# Substitutions in a nanobody against a cupin domain protein

The target is a cupin domain-containing protein from Bacteroidota.

Target sequence: MDIELKDVPTKELIPGFHGKMIHTPKSTIAYWEVEAGSEIPEHSHYHEQIMQVTEGEFELTVDGVSRVYGPGTVVYLEPHIKHGGKALTPCKITDIFCPPREEYQ

Starting nanobody (both chains are numbered sequentially): QVQLQESGGGLVQAGSSLRLACAATGSISSLDSMGWYRQAPGKQRGMVAIIYRGGNTIYADSVKGRFTISRDNAKNTVYLQMNSLKPEDTATYYCHAAREILRGGVPDEEEYWGQGTQVTVSS

Predicted complex (target, then binder):
């Protein structure tokens, strides 16, 4: 089975974050296109999250510690860890959540 | 509102087993996750095990194969079976629960913590 991303609806779930969501029984994959300057405030969720910035520069703050990420790094966010961030440039970001993020459906 | 109460801690010798219980007020079926965290003196609080509404579980590497988390919805209780205990498992163990919310339109969560139960493992 395959999915053409061009056929996946885009959702703007957070201002400036334009996401395409793919759900499996055990996970959610989000493909984000993020406008420069867009922010997600500090929050947490029960899902594990794996984040990769595939284009651009994104400043991620995890448990009060900030770092700028670009292509080539995989970030693991454990359940319930406080995090937030800001796109310093236009970004493409891929997130994987386990278990599925039902509110993205 | 959910309130959590831990029990089952104590002083045991290395190699022993303990079973922690976390009783919740209200229905635990409304919670998206429940789990156990621990904190030893001078260390940060760390995840031990999590069980999700759907039954999936996660364990810290240090406890895999020795600890088992389980849930009994009829008793509103989550358990942590701790086998082959080591002195390094000595800590205060906290029950944790969470449910997802929206805070200003942004996904976030409500978290609930128990008061903690002491587990001391002597060599």
């Amino acid at each position: 089975m395959d999915i053409e991303l061009k056929d996946v609806p885009t959702k703007e779930l957070i201002p400036g974050f334009h996401g395409k969501m793919i759900h499996t029984p055990k996970s959610t994959i989000a493909y984000w296109e993020v406008e420069a300057g867009s922010e997600i405030p500090e929050h947490s969720h029960y899902h594990e999250q794996i984040m990769q910035v595939t284009e651009g520069e994104f400043e991620l703050t995890v448990d009060g510690v900030s770092r700028v990420y670009g292509p080539g790094t995989v970030v693991y966010l454990e359940p319930h860890i406080k995090h937030g961030g800001k796109a310093l440039t236009p970004c493409k970001i891929t997130d994987i959540f386990c278990p599925p993020r039902e509110e993205y459906q | 509102q959910v309130q959590l109460q831990e029990s089952g801690g104590g002083l045991v010798q290395a190699g022993s087993s303990l079973r922690l219980a976390c009783a919740a007020t209200g229905s635990i079926s409304s919670l998206d996750s429940m789990g156990w965290y621990r904190q030893a003196p001078g260390k940060q609080r760390g995840m031990v095990a999590i069980i999700y509404r759907g039954g999936n579980t996660i364990y810290a590497d240090s406890v895999k194969g020795r600890f088992t988390i389980s849930r009994d919805n009829a008793k509103n209780t989550v358990y942590l079976q701790m086998n082959s205990l080591k002195p390094e498992d000595t800590a205060t163990y906290y029950c944790h629960a969470a449910r997802e919310i929206l805070r200003g339109g942004v996904p976030d969560e409500e978290e609930y913590w128990g008061q903690g139960t002491q587990v001391t493992v002597s060599s």

All structures and outcomes here are model predictions, and experiments might show something different.

## p.Pro107Tyr

Is p.Pro107Tyr in the binder's CDR3 predicted to help or harm the complex?

Result: It is predicted to help. Both proline and tyrosine lie against Glu103, in a helix of the target. The partner is unchanged, so the gain may come from the broader aromatic surface or a less constrained backbone. This mutant becomes the parent, the best design so far, on which the next is built and against which it is judged.

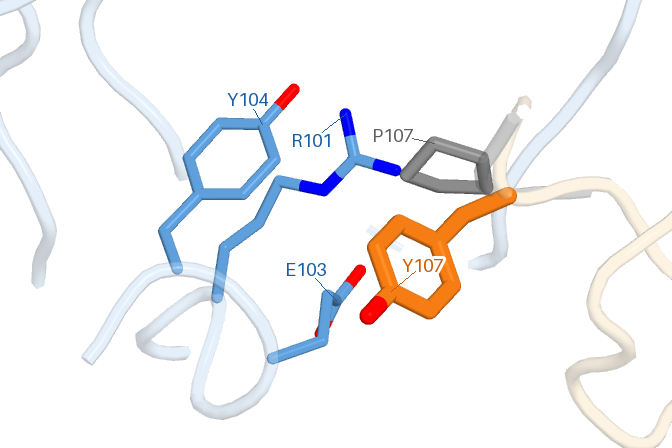
The p.Pro107Tyr site with target Arg101, Glu103 and Tyr104, showing the old side chain in gray, the new one in orange and target residues in blue. Throughout, dashed lines are the polar contacts of just the one model drawn; the description keeps to bonds found in a majority of the models.

## p.Ile50Leu and p.Gly105Leu

If we introduce p.Ile50Leu in CDR2 and p.Gly105Leu in CDR3, should we expect the binder to improve?

Result: Yes, an improvement is expected. Leu50 keeps isoleucine's contact with target Pro79, although binder Ile58 loses its own. Gly105 only grazes target Leu13, whereas Leu105 rests on target Pro15. That new nonpolar contact is a plausible benefit, but neither substitution is tested alone. Both pass into the parent.

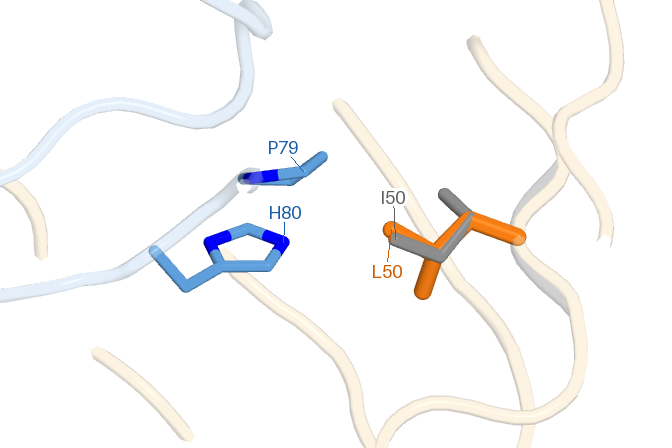
The p.Ile50Leu site with target Pro79 and His80.

## p.Tyr107Phe

How would you characterise the predicted impact of p.Tyr107Phe, in CDR3, on the bound state?

Result: The modelled bound state is essentially unaltered. Phenylalanine meets target Glu103 as tyrosine does, while binder Val106 loses contact with target Pro41. The tyrosine hydroxyl therefore seems to add little. The parent keeps Tyr107.

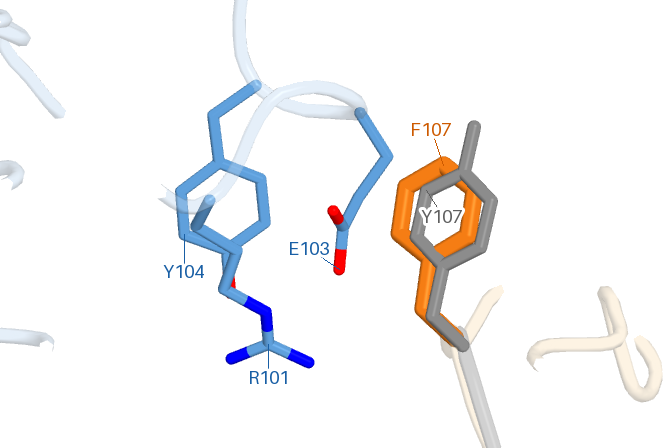
The p.Tyr107Phe site with target Arg101, Glu103 and Tyr104.

## p.Gly54Arg

Is p.Gly54Arg, in CDR2, harmful or helpful to the modelled complex?

Result: Helpful, by prediction. Glycine has no lasting contact with the target, but the long, positively charged arginine forms a salt bridge with Glu102 on the target helix. Binder Leu50 also gains contact with target His80, and binder Ile58 returns to target Pro79. The charge pairing probably drives the gain, and Arg54 is carried forward.

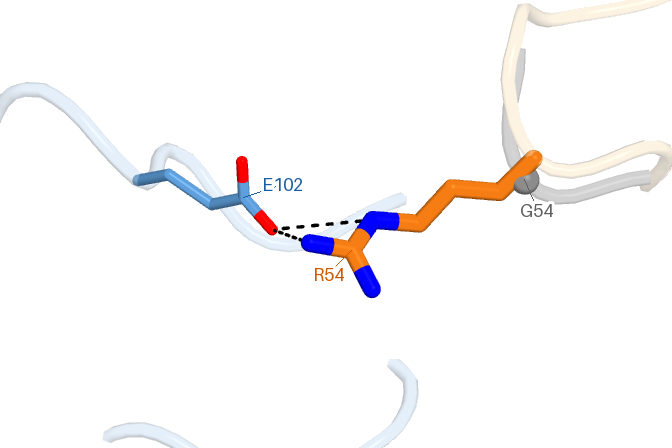
The p.Gly54Arg site with target Glu102.

## p.Leu50Tyr and p.Glu100Asp

Should we expect a better binder from p.Leu50Tyr in CDR2 together with p.Glu100Asp in CDR3?

Result: No, expect a large decline. Leu50 touches target Pro79 and His80, but Tyr50 keeps only His80. Glu100 lies against the like-charged target Glu103, while the shorter Asp100 leaves it and just brushes target Tyr46.

Binder Glu111 gains a salt bridge with target Lys82. However, binder Ser33 loses its hydrogen bond to target His80, and binder Asp32 and Tyr52 lose contact with target Tyr46 and Pro99, respectively. The bulky tyrosine may unsettle its neighbours, though either substitution could be responsible. Neither is kept.

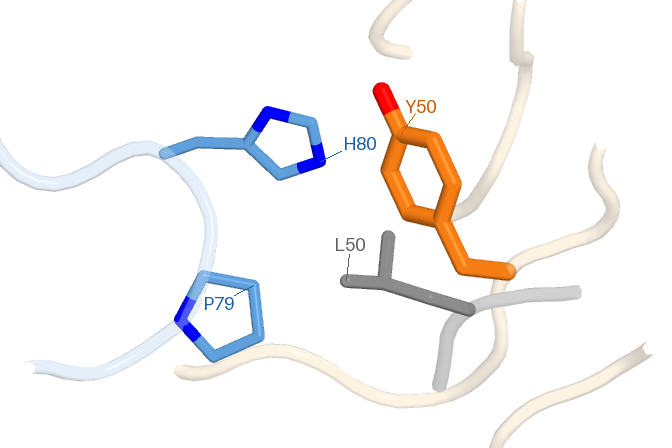
The p.Leu50Tyr site with target Pro79 and His80.

## p.Val106Pro

What is the predicted impact of p.Val106Pro, in CDR3, on the bound state?

Result: The modelled bound state is strongly destabilised. Proline retains valine's contacts with target Ile14, Pro41 and His43 and adds Ile40. Binder Tyr107 gains a backbone hydrogen bond to target Glu103, and binder Glu100 meets target Tyr46.

Meanwhile, binder Leu105 shifts from target Pro15 to Leu13, and binder Leu50 and Ile58 lose target His80 and Pro79, respectively. Proline's restricted backbone may reshape the loop at a cost that the added contacts cannot repay. Val106 stays.

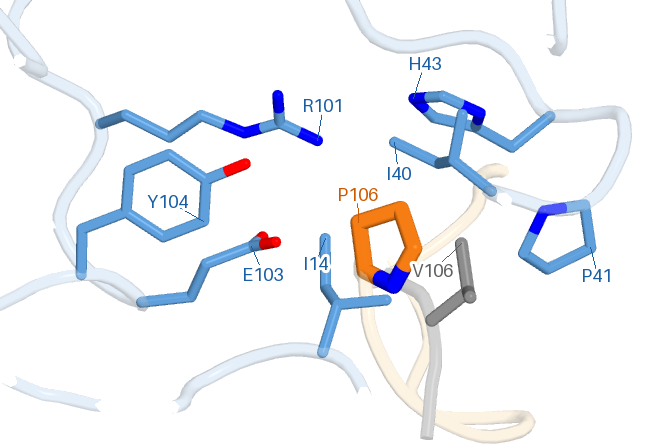
The p.Val106Pro site with target Ile14, Ile40, Pro41, His43, Arg101, Glu103 and Tyr104.

## p.Asn56Trp

Is p.Asn56Trp, in CDR2, predicted to help or harm the complex?

Result: It is predicted to harm it. Asparagine scarcely reaches target Pro99, whereas tryptophan settles against it. Aromatic rings often pair well with proline, so the contacts do not explain the decline. The parent is unchanged.

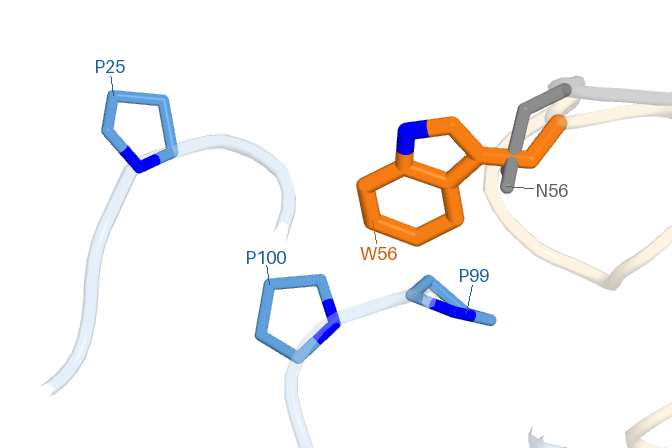
The p.Asn56Trp site with target Pro25, Pro99 and Pro100.

## p.Asn56Glu

If we introduce p.Asn56Glu at the same position, should we expect the binder to improve?

Result: No, expect no meaningful change. Like asparagine, glutamate only skims target Pro99, and binder Ile58 loses contact with target Pro79. The new charge finds no partner, which suggests that it is tolerated without being useful. Asn56 remains.

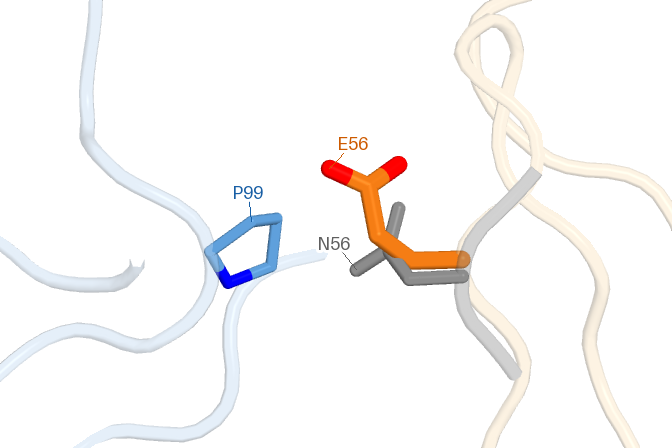
The p.Asn56Glu site with target Pro99.

## p.Leu50Phe and p.Tyr107Val

How do p.Leu50Phe in CDR2 and p.Tyr107Val in CDR3 affect the modelled bound state?

Result: It is predicted to be greatly destabilised. Phe50 still touches target Pro79 and His80, and Val107 still touches target Glu103. Binder Met47 and Glu100 even gain contacts with target Pro79 and Tyr46, respectively.

The contacts leave this decline unexplained. Crowding at binder position 50 and loss of the ring at 107 are both possible causes. The parent takes neither substitution.

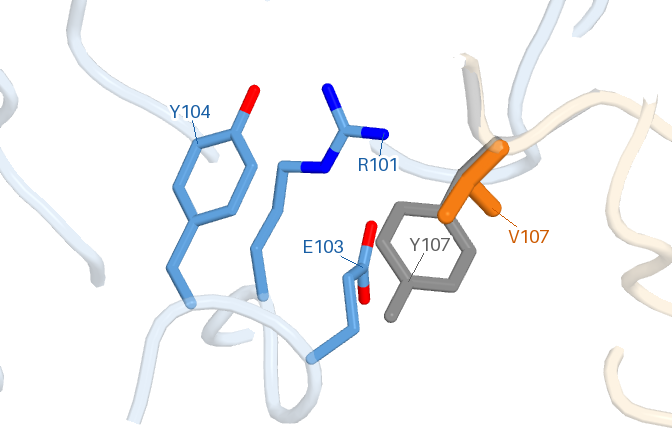
The p.Tyr107Val site with target Arg101, Glu103 and Tyr104.

## p.Val106Tyr

Is p.Val106Tyr, in CDR3, harmful or helpful to the modelled complex?

Result: Neither; it is predicted to be roughly neutral. Tyrosine keeps valine's contacts with target Pro41 and His43 but gives up Ile14, while binder Glu111 gains a salt bridge with target Lys82. The site seems to have room for a larger side chain, so proline's effect here more likely reflects its backbone. The parent retains valine.

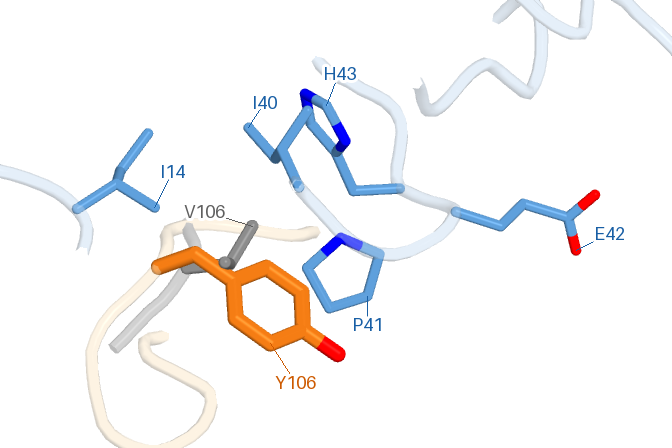
The p.Val106Tyr site with target Ile14, Ile40, Pro41, Glu42 and His43.

## p.Tyr52His

Should we expect p.Tyr52His, in CDR2, to improve the binder?

Result: Yes, an improvement is expected. Tyr52 lies against target Tyr46 and Pro99 and hydrogen-bonds to the Tyr46 backbone. His52 keeps only the packing against Tyr46. Binder Asp32 also loses contact with that target residue, and binder Glu109 loses its hydrogen bond to the same backbone.

In exchange, binder Asn56 now sits against target Tyr46 and hydrogen-bonds to it through both backbone and side chain. The smaller ring may let CDR2 settle into a better fit. His52 joins the parent.

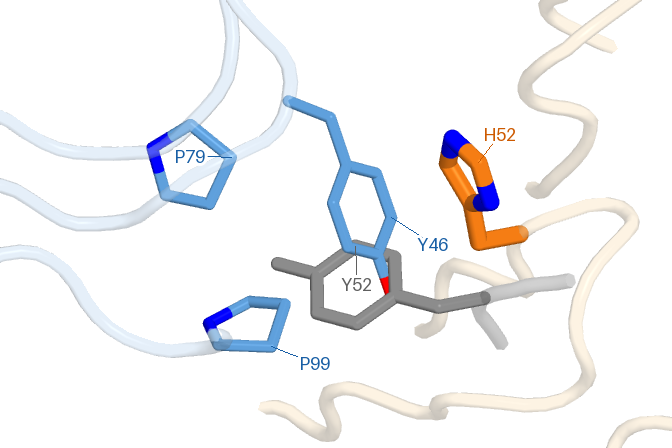
The p.Tyr52His site with target Tyr46, Pro79 and Pro99.

## p.Glu109Asp

How would you characterise the predicted impact of p.Glu109Asp, in CDR3, on the bound state?

Result: The modelled bound state is strongly destabilised. Glu109 hydrogen-bonds to target Ser44 and His80 and rests against both, as well as His45. Aspartate keeps those hydrogen bonds and adds others to the backbone of target Ser44 and His45, but it no longer packs against His80. Binder Tyr107 also loses contact with target Tyr104.

With one methylene fewer, aspartate may have to pull the loop out of place to reach its partners. The same charge does not appear to be enough, and Glu109 stays.

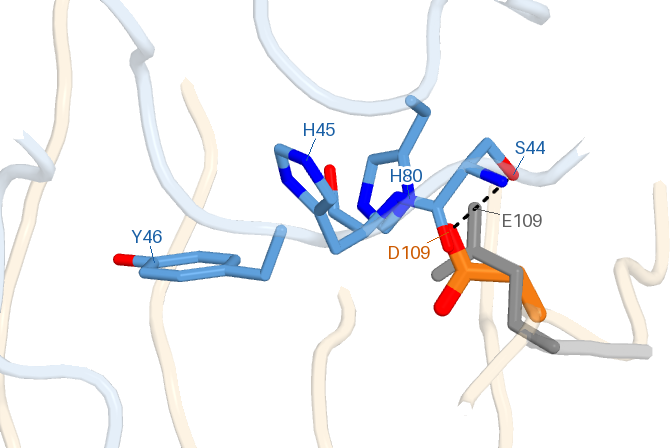
The p.Glu109Asp site with target Ser44, His45, Tyr46 and His80.

## p.Asp108Pro

Is p.Asp108Pro, in CDR3, predicted to help or harm the complex?

Result: It is predicted to be very harmful, and no reliable bound arrangement emerges. In the parent, Asp108 touches target His43, hydrogen-bonds to the backbone of target Ser44 and forms a salt bridge with target Lys82. Proline has no charge or polar side chain, and it restricts the backbone. Any of these differences could matter. Asp108 is retained.

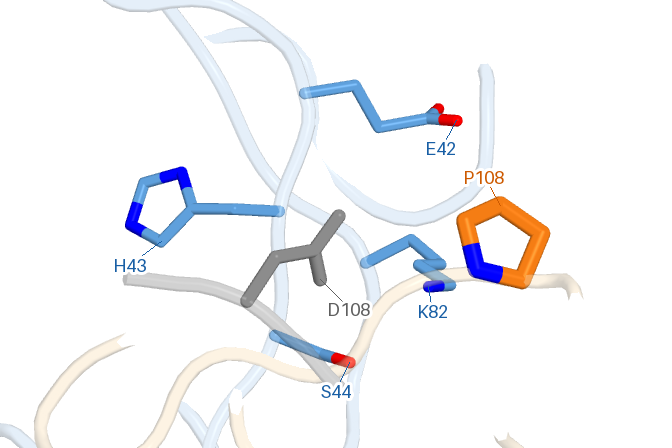
The p.Asp108Pro variant laid onto the parent's pose, with target Glu42, His43, Ser44 and Lys82.

## p.Ser33Gln and p.Tyr107Leu

If we introduce p.Ser33Gln in CDR1 and p.Tyr107Leu in CDR3, should we expect the binder to improve?

Result: No, expect a steep decline. Gln33 keeps serine's hydrogen bond to target His80 and adds contact with target Tyr46. Tyr107 lies on target Glu103 and Tyr104, whereas Leu107 meets His45, Arg101 and Glu103.

Binder Leu105 gains target Leu13, but binder Leu50 loses target His80, and binder Asn56 loses its packing and side-chain hydrogen bond with target Tyr46. Glutamine may crowd CDR2, or leucine may be a poor replacement for the ring; the two effects cannot be separated. Both substitutions are dropped.

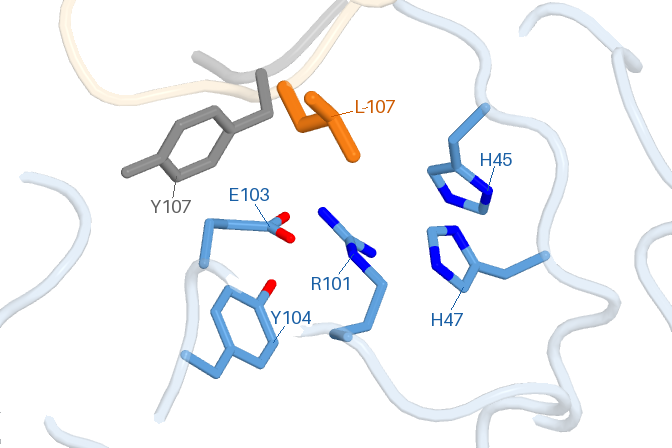
The p.Tyr107Leu site with target His45, His47, Arg101, Glu103 and Tyr104.

## p.Ile51Trp and p.Glu109Ala

What is the predicted impact of p.Ile51Trp in CDR2 and p.Glu109Ala in CDR3 on the bound state?

Result: It is predicted to be severely destabilised, with the binder's placement left uncertain. In the parent, Ile51 makes only glancing contact with target Tyr46, while Glu109 engages target Ser44, His45 and His80. Alanine cannot supply glutamate's side-chain hydrogen bonds, though the bulky tryptophan could also disturb CDR2. Neither is carried forward.

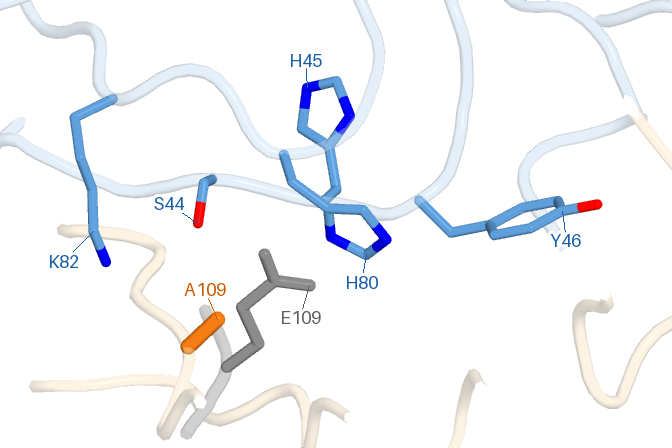
The p.Glu109Ala variant laid onto the parent's pose, with target Ser44, His45, Tyr46, His80 and Lys82.

## p.Glu109Phe

Is p.Glu109Phe, in CDR3, harmful or helpful to the modelled complex?

Result: Very harmful, by prediction, and the complex cannot be modelled with confidence. Phenylalanine puts a bulky nonpolar ring where glutamate hydrogen-bonds to target Ser44 and His80. Taken with the aspartate mutant, this suggests that the site needs both a polar tip and the proper reach. The parent keeps Glu109.

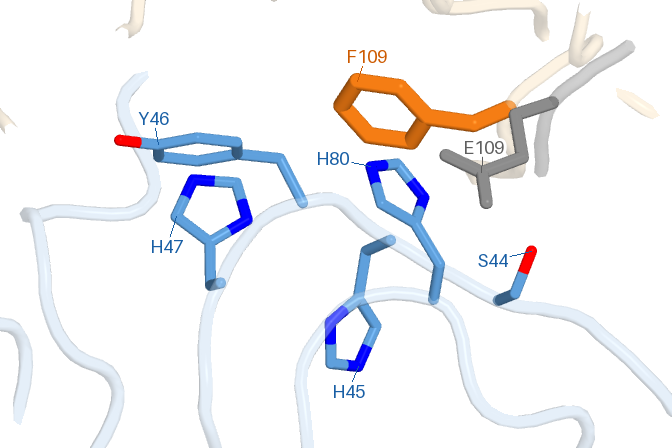
The p.Glu109Phe site with target Ser44, His45, Tyr46, His47 and His80.

## The final design

The best design carries p.Ile50Leu, p.Tyr52His, p.Gly54Arg, p.Gly105Leu and p.Pro107Tyr. It is predicted to be a far better binder than the starting nanobody, and its interface is modelled with confidence.

Final sequence: QVQLQESGGGLVQAGSSLRLACAATGSISSLDSMGWYRQAPGKQRGMVALIHRRGNTIYADSVKGRFTISRDNAKNTVYLQMNSLKPEDTATYYCHAAREILRGLVYDEEEYWGQGTQVTVSS

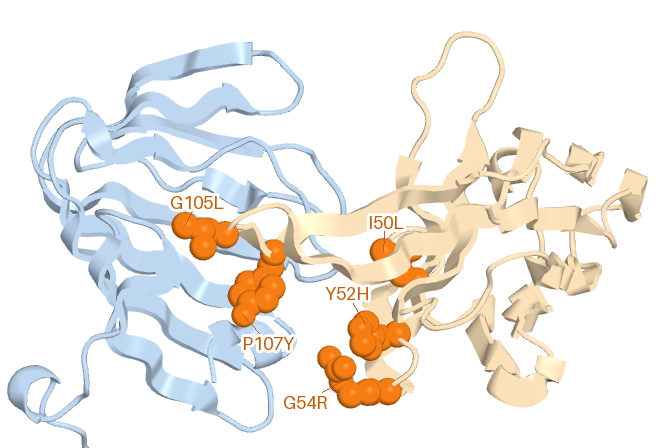
The whole final complex, with the target in pale blue, the binder in pale orange and the side chains that differ from the start as orange spheres.

## What the predictions favor

The predictions favor two acidic anchors in CDR3: Asp108 for target His43, Ser44 and Lys82, and Glu109 for target Ser44, His45 and His80. Before them in the loop, they favor an aromatic ring at binder position 107 against target Glu103 and Tyr104, and valine or tyrosine at 106 against target Pro41 and His43. Leu105 covers target Pro15, though its benefit is seen only alongside Leu50.

In CDR2, they favor arginine at 54 opposite target Glu102, and the compact His52 with polar Asn56 around target Tyr46. Binder Leu50 and Ile58 give aliphatic cover to target Pro79, while binder Ser33 and His96 engage target His80.

The binder changes to avoid, according to the predictions, are proline at 106 or 108, tryptophan at 56, and a shorter or nonpolar side chain at 109. Aromatics at 50, aliphatic residues at 107, Gln33, Trp51 and Asp100 also call for caution, although each appears only in a double mutant. Added contacts alone are a poor guide to predicted binding at this interface.